# Substitutions in a minibinder against an Rrf2 family regulator

The target was an Rrf2 family transcriptional regulator from the Terrabacteria group.

Target sequence: MISQTAEYALRAVAYLTQHPDEPYPIAVIAEATQVSPSYLAKVMRALSQAGIVRAQRGPAGGFTLAVPPQDLTVFDVVDCVTPVPRIRSCPLGLPEHARELCPLHAQLDAAAARIEESLRKATFADLTRNSMFPERPRTADDTRPPA

Starting binder sequence: NSEARELYLIAFKLRRAIRELMDENGIEDEEIADMTKKAFKRAVKIFNEIDNEEDEEEKEELMEELRELIKKIFKLLKKLLKKIKRR

This is the structural model for those sequences.
């Protein structure tokens, strides 16, 4: 349901949420999130182009959040790297399906809409406060150093 | 620079509002989407560069450009709202 790229983006943003106001280089974030540095560079570029993170240059440089966690949603992060699919028309582009929406495609669109609504409501500020669920979100554990 | 951050957040939220309204209303307007994307992409670049700019005249030019980008995105939002009111 969520792509690998979206998962890695969520890990990176969660890490920066829990380590505010200081830039972190790719190597530090990659180690903490268990993502290869080259793959994380692609993720961070997408997040930077979407305006979610800022890159600072120089020896004390690295990445910080560009948007405060209380204004940043899960949807913002997922959408910038792998848009959540909404099936508003036939994915095959067939004209007959544009007029008579396939019942399967209608069900998939309704399910995607429900997922999207949930992601739009979940802020990173809220996620860091609600870490008491039985199944811990991966983002809640990303502050542990890799051994 | 707190003013640049405040302006940037306005641009970020306006772009999000346009995307959300298009999604909620099932509107596929490629022109509005492309123009919003281009304007916001420039706003991101300005925000990333403005704290590194040491020349106060250049910094103020970037701030003015950021304000103009916000006005452009807001006009696109108004155009989208008119389409929603028609249907």
């Amino acid at each position: 349901m969520i792509s690998q790229t979206a998962e890695y983006a969520l890990r990176a943003v969660a890490y920066l949420t829990q380590h505010p106001d200081e830039p972190y280089p790719i190597a530090v974030i990659a180690e903490a999130t268990q993502v290869s540095p080259s793959y994380l560079a692609k993720v961070m570029r997408a997040l930077s182009q979407a305006g979610i993170v800022r890159a600072q240059r120089g020896p004390a440089g690295g990445f910080t959040l560009a948007v405060p966690p209380q204004d940043l949603t899960v949807f913002d992060v997922v959408d910038c790297v792998t848009p959540v699919p909404r099936i508003r028309s036939c994915p095959l582009g067939l004209p007959e399906h544009a007029r008579e929406l396939c019942p399967l495609h209608a069900q998939l669109d309704a399910a995607a809409a429900r997922i999207e609504e949930s992601l739009r409501k979940a802020t990173f500020a809220d996620l860091t406060r609600n870490s008491m669920f039985p199944e811990r979100p991966r983002t809640a554990d990303d502050t542990r150093p890799p051994a | 620079n707190s003013e640049a951050r405040e302006l940037y957040l306005i641009a970020f939220k306006l772009r999000r509002a346009i995307r959300e309204l298009m999604d909620e209303n099932g509107i596929e307007d490629e022109e509005i989407a492309d123009m919003t994307k281009k304007a916001f992409k420039r706003a991101v670049k300005i925000f990333n560069e403005i704290d590194n700019e040491e020349d106060e005249e250049e910094k103020e030019e970037l701030m003015e450009e950021l304000r103009e980008l916000i006005k452009k995105i807001f006009k696109l939002l108004k155009k989208l709202l008119k389409k929603i009111k028609r249907r």

Every structure and change in binding described here was predicted by a computational model, not measured.

## F12M

Binder F12, on helix 1, packed against target V67 and D76. With methionine there, computed binding fell sharply, and the starting design remained the incumbent. The variant could not be placed reliably on the target, suggesting that a flexible chain was a poor substitute for the broad, rigid ring.

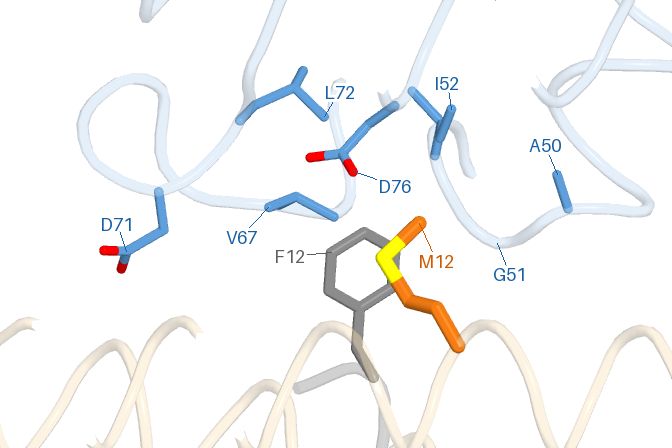
F12M is shown with the old side chain gray, the new one orange, and target residues, including V67 and D76, blue. Dashes in these pictures mark polar contacts in a single prediction; a bond that most other predictions lack is treated as absent in the text.

## R15K and D23N

On binder helix 1, R15 grazed target D79, while D23 formed salt bridges with target R88 and R120 near the like-charged E116. Computed binding was essentially unchanged, and the incumbent stayed. K15 brushed target A50, and N23 made a backbone hydrogen bond with target R88. Relief of repulsion may have offset the lost bridges.

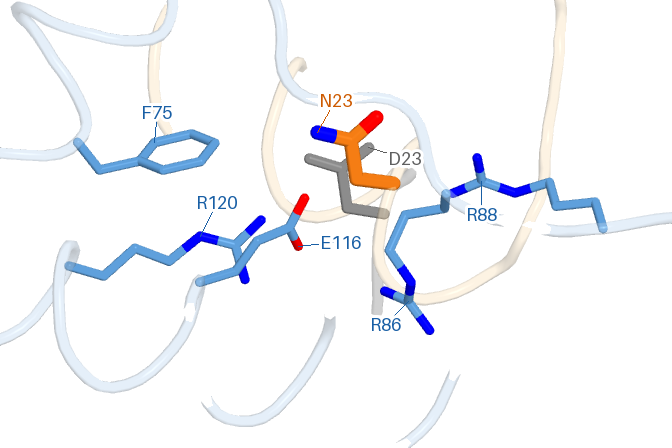
D23N is shown with target R88, E116 and R120.

## F12M and V44H

This variant paired F12M with a substitution at helix 2 residue V44, which rested on target G51. Computed binding went far down, and no dependable complex emerged. F12M had done as much alone, so the histidine's effect was unresolved.

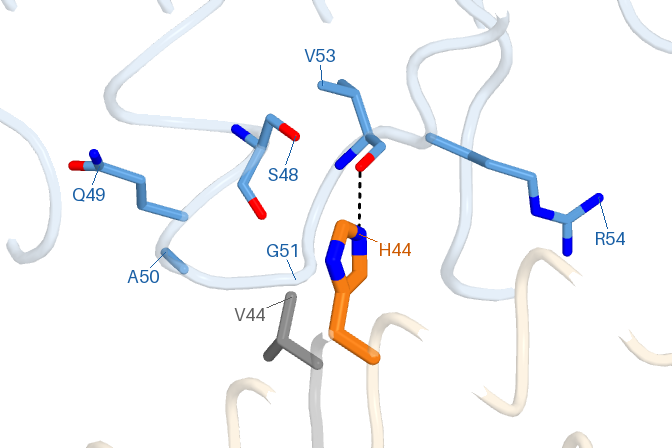
V44H is shown with target A50, G51 and R54.

## Y8Q and F12Q

Glutamine replaced both F12 and its helix 1 neighbor Y8, which packed against target G51 and hydrogen-bonded to its backbone. Computed binding dropped steeply, leaving the binding mode uncertain. The polar chains probably could not reproduce the aromatic packing, although their effects were not separated.

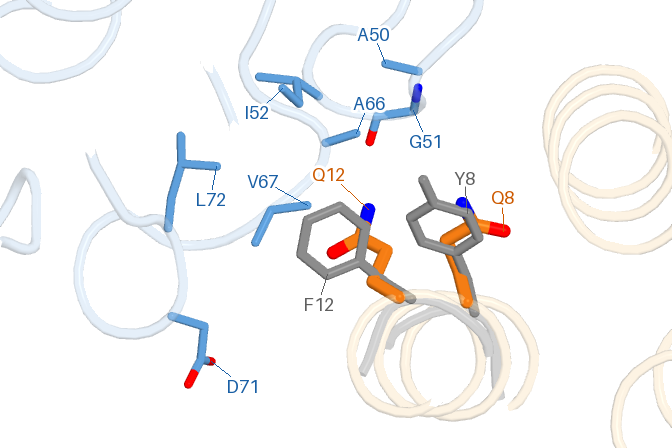
Y8Q and F12Q are overlaid on the incumbent's pose beside target G51 and V67.

## Y8K and R16Y

Binder Y8, against target G51, was substituted along with helix 1 residue R16, which hydrogen-bonded to the target's D71 backbone and formed a salt bridge with its D76. A large fall in computed binding followed, with no reliable placement. Tyrosine could not supply arginine's charge, a plausible cause, though lysine may also have contributed.

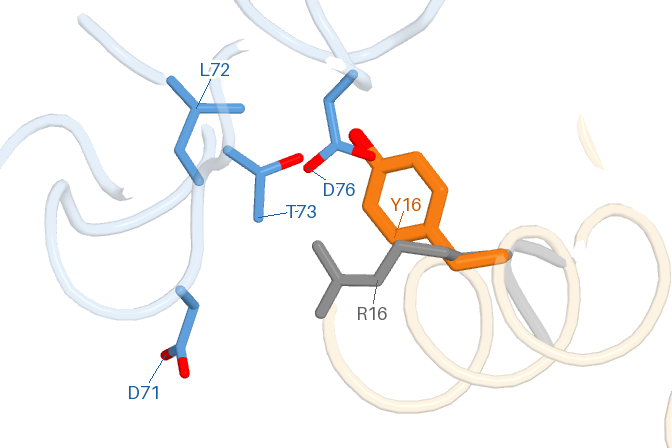
R16Y is overlaid on the incumbent's pose beside target D71 and D76.

## L9H and F12Y

On binder helix 1, L9 lay against target V67 and P68, and F12 against target V67 and D76. Computed binding went down. H9 touched target P68 and hydrogen-bonded to D71, while Y12 kept target V67 and hydrogen-bonded to D76. Binder Y8 gained target A66, but binder K13 stopped packing against target D71. The new polar bonds apparently did not repay the lost packing.

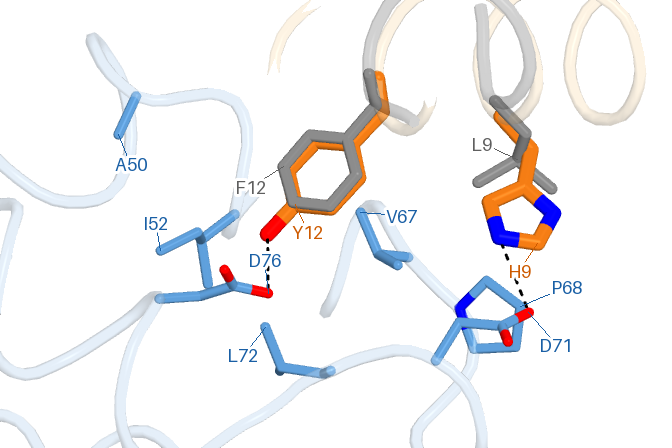
L9H and F12Y are shown with target V67, P68, D71 and D76.

## L9E and E28R

Binder L9, against target V67 and P68, changed together with loop residue E28, which skimmed target R88. The pair lowered computed binding. E9 kept target P68 but ceded V67 to binder Y8 and sat near the acidic target D71, while R28 made no lasting contact. Charge repulsion at either site was a possible cause.

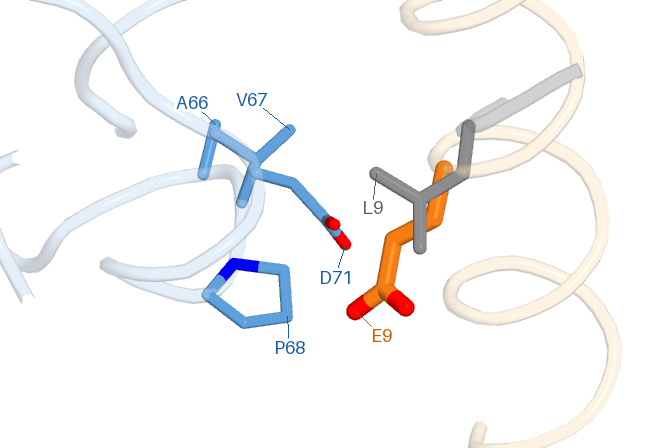
L9E is shown with target V67, P68 and D71.

## Y8Q and R16F

These substitutions replaced the binder side chains that hydrogen-bonded to the target backbone at G51 and D71. Computed binding fell far below the incumbent's, and no credible arrangement was found. Phenylalanine's inability to pair with target D76 likely mattered, but this variant did not isolate it.

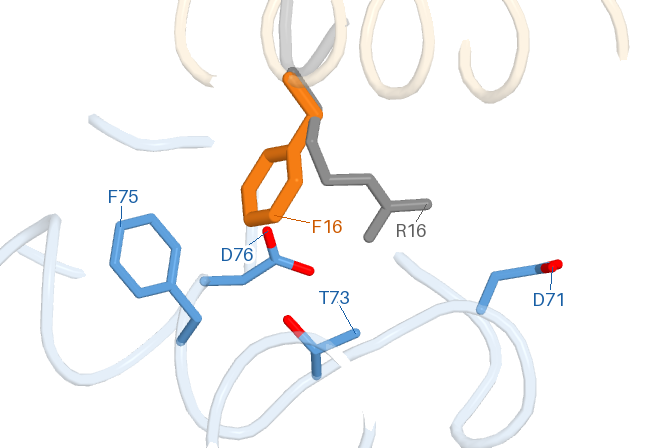
R16F is overlaid on the incumbent's pose beside target D71, F75 and D76.

## Y8R and F12L

Arginine replaced the binder's ring on target G51, and leucine its ring on target V67 and D76. Computed binding went down heavily, with no trustworthy pose. Hydrophobicity alone may have been insufficient at position 12, though the arginine confounded that reading.

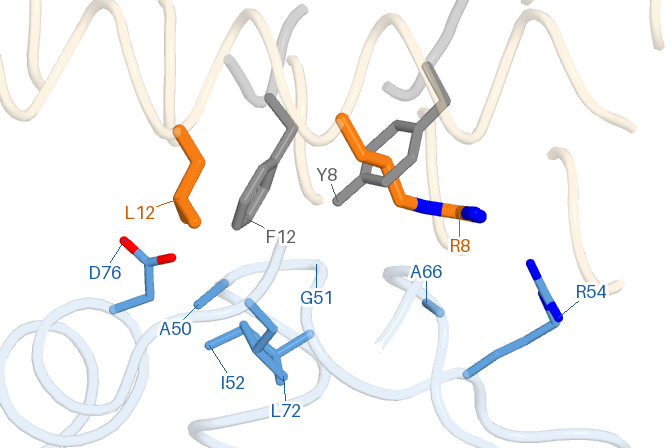
Y8R and F12L are shown with target G51, A66, L72 and D76.

## D51M

Binder D51, on helix 2, formed a salt bridge with target R54. Methionine raised computed binding, and this variant became the incumbent. M51 packed against R54, and binder Y8 gained contact with target A66. Covering the arginine's long side chain may have been worth more than a charge pair competing with water.

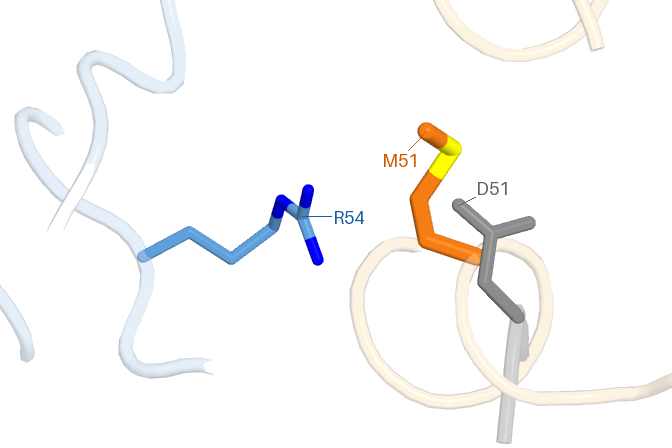
D51M is shown with target R54.

## Y8H and N52D

Binder Y8 now touched target G51 and A66, whereas N52, on helix 2, had no persistent partner. Computed binding went up, and both substitutions joined D51M in the incumbent. H8 preserved tyrosine's packing and backbone hydrogen bond, D52 formed a salt bridge with target R54, and binder F40 settled against target A50. The added bridge was a plausible source of the gain, but neither substitution was tested alone.

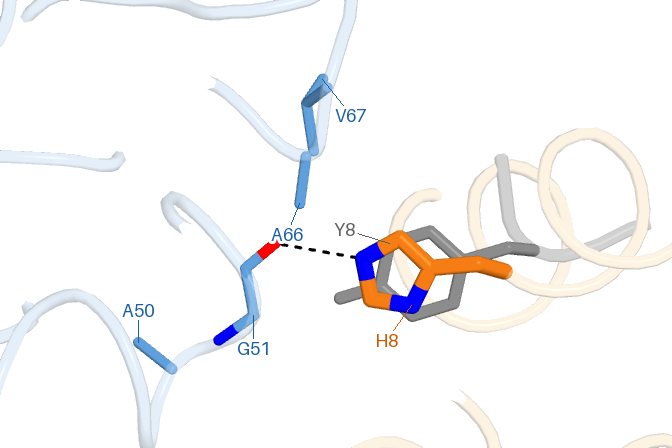
Y8H is shown with target G51 and A66.

## R16F

Binder R16, the partner of target D76 and the D71 backbone, was now substituted by itself. Computed binding dropped sharply. F16 packed against target F75 and R120 instead, while binder L9 lost target P68 and binder D23 lost its bridge to target R120. Nonpolar contact apparently could not replace arginine's charge and hydrogen bonding.

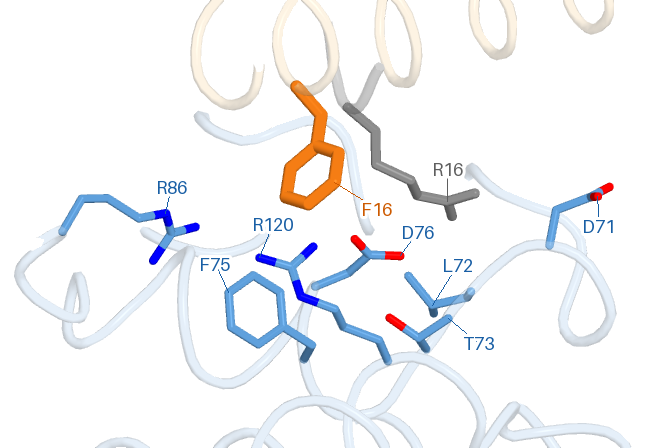
R16F is shown with target D71, F75, D76 and R120.

## F40I

On binder helix 2, F40 leaned on target A50. Isoleucine sent computed binding far down, and the binder no longer docked convincingly. The shorter, branched side chain probably could not fill the space that the ring had occupied.

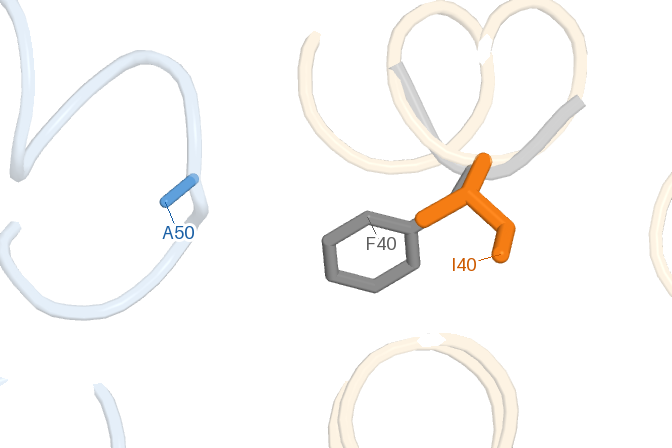
F40I is shown with target A50.

## H8I and N48V

Binder H8 contacted target G51 and A66, and helix 2 residue N48 lightly touched target S48 and R54. Computed binding declined steeply, without a well-defined complex. Isoleucine could not hydrogen-bond to the G51 backbone, a likely liability, although valine's poor fit to helices might also have counted.

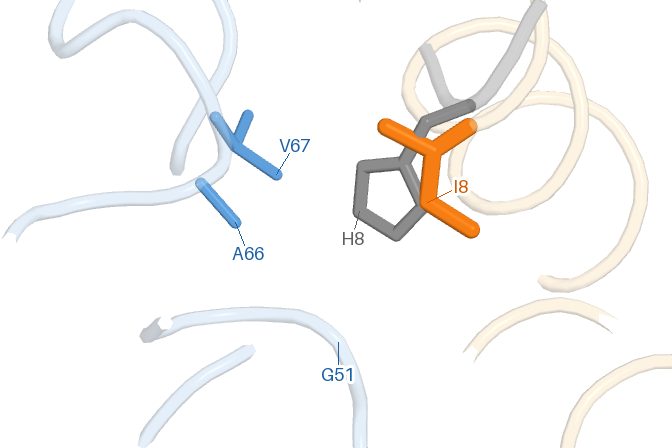
H8I is overlaid on the incumbent's pose beside target G51, A66 and V67.

## L14R and F40Y

Binder L14, on helix 1, had no stable target contact, while F40 packed against target A50. Computed binding rose, and both substitutions were carried forward. Y40 retained the packing and added a hydrogen bond to the A50 backbone. Elsewhere, binder R16 gained packing against target D76, and binder F12 lost target L72. Because R14 also found no partner, the new hydroxyl was the likelier explanation, though it was not isolated.

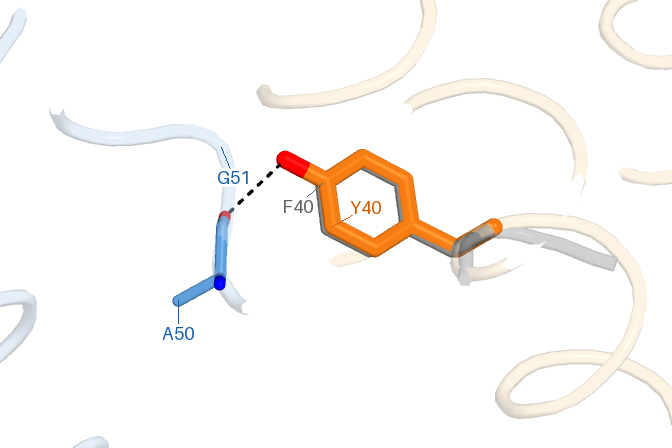
F40Y is shown with target A50 and G51.

## K13Q and M51D

Binder K13, on helix 1, packed and formed a salt bridge with target D71, and binder M51 lay against target R54. Computed binding went down. Q13 made only a hydrogen bond to D71, and the restored binder D51 bridged to R54 as binder D52 lost its own bridge. The two aspartates may have competed for one arginine, and removing lysine's charge may have added to the cost.

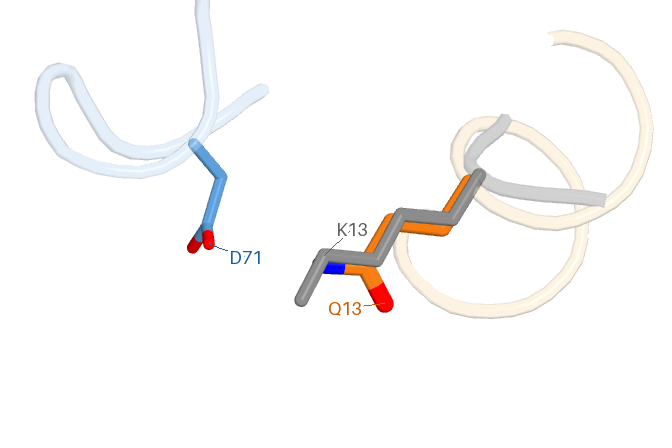
K13Q is shown with target D71.

## D23S

Binder D23 still paired with target R88 and R120, close to E116. Serine left computed binding about level and was not adopted. S23 hydrogen-bonded to target E116. As with asparagine, giving up both attraction and repulsion seemed to balance out in this patch of mixed charge.

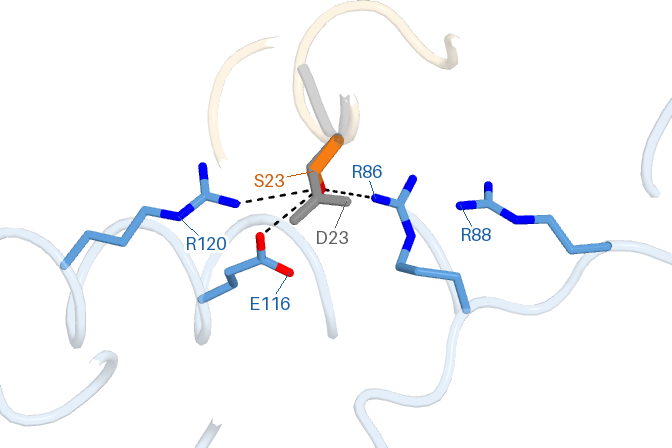
D23S is shown with target R88, E116 and R120.

## Y40T and F47E

On binder helix 2, Y40 packed and hydrogen-bonded at target A50, and F47 rested against target R54. Computed binding fell by a wide margin. T40 touched A50 without the hydrogen bond, and E47 formed a salt bridge with R54 while binder D52 lost its own. Binder V44 also left target G51. Removing two rings probably cost more than was recovered, even though binder R15 now bonded to the A50 backbone.

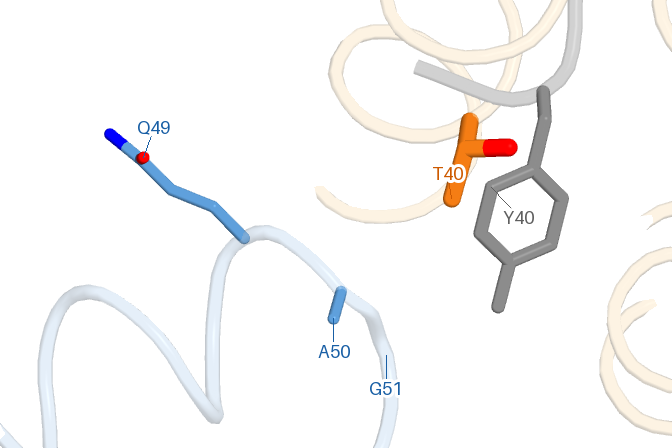
Y40T is shown with target Q49, A50 and G51.

## Y8H, L14R, F40Y, D51M and N52D combined

The best design carried these five substitutions. Its computed binding was far above that of the start, and its interface was predicted with confidence.

Final binder sequence: NSEARELHLIAFKRRRAIRELMDENGIEDEEIADMTKKAYKRAVKIFNEIMDEEDEEEKEELMEELRELIKKIFKLLKKLLKKIKRR

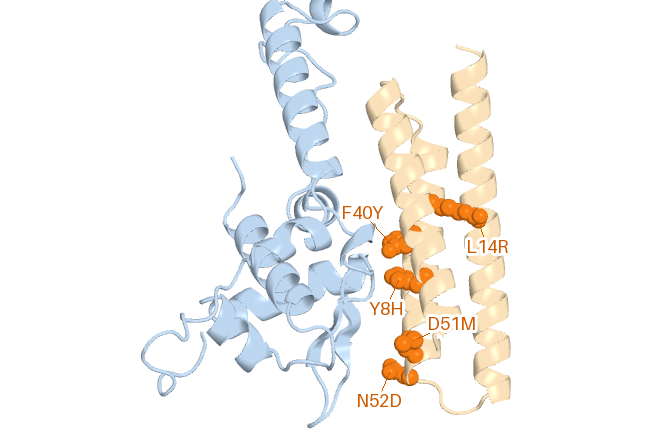
The whole final complex is shown with the target pale blue, the binder pale orange and the substituted side chains as orange spheres.

On binder helix 1, the predictions favored phenylalanine at position 12, against target V67 and D76, and arginine at 16, reaching target D76 and the D71 backbone. A lone substitution at either was very costly. Paired substitutions pointed less firmly to a hydrogen-bonding ring at position 8 beside target G51, leucine at 9 beside target P68, and lysine at 13 beside target D71. Position 23 tolerated neutral polar side chains.

On helix 2, the predictions favored an aromatic residue at position 40, with tyrosine bonding to the target's A50 backbone in the best design. Target R54 was best served by packing from binder F47 and M51 alongside a single acidic partner, binder D52. The changes to avoid, on these predictions, were replacing interface rings with nonaromatic chains, removing positive charge or adding negative charge near target D71 and D76, and trading the packing around target R54 for further acidic residues.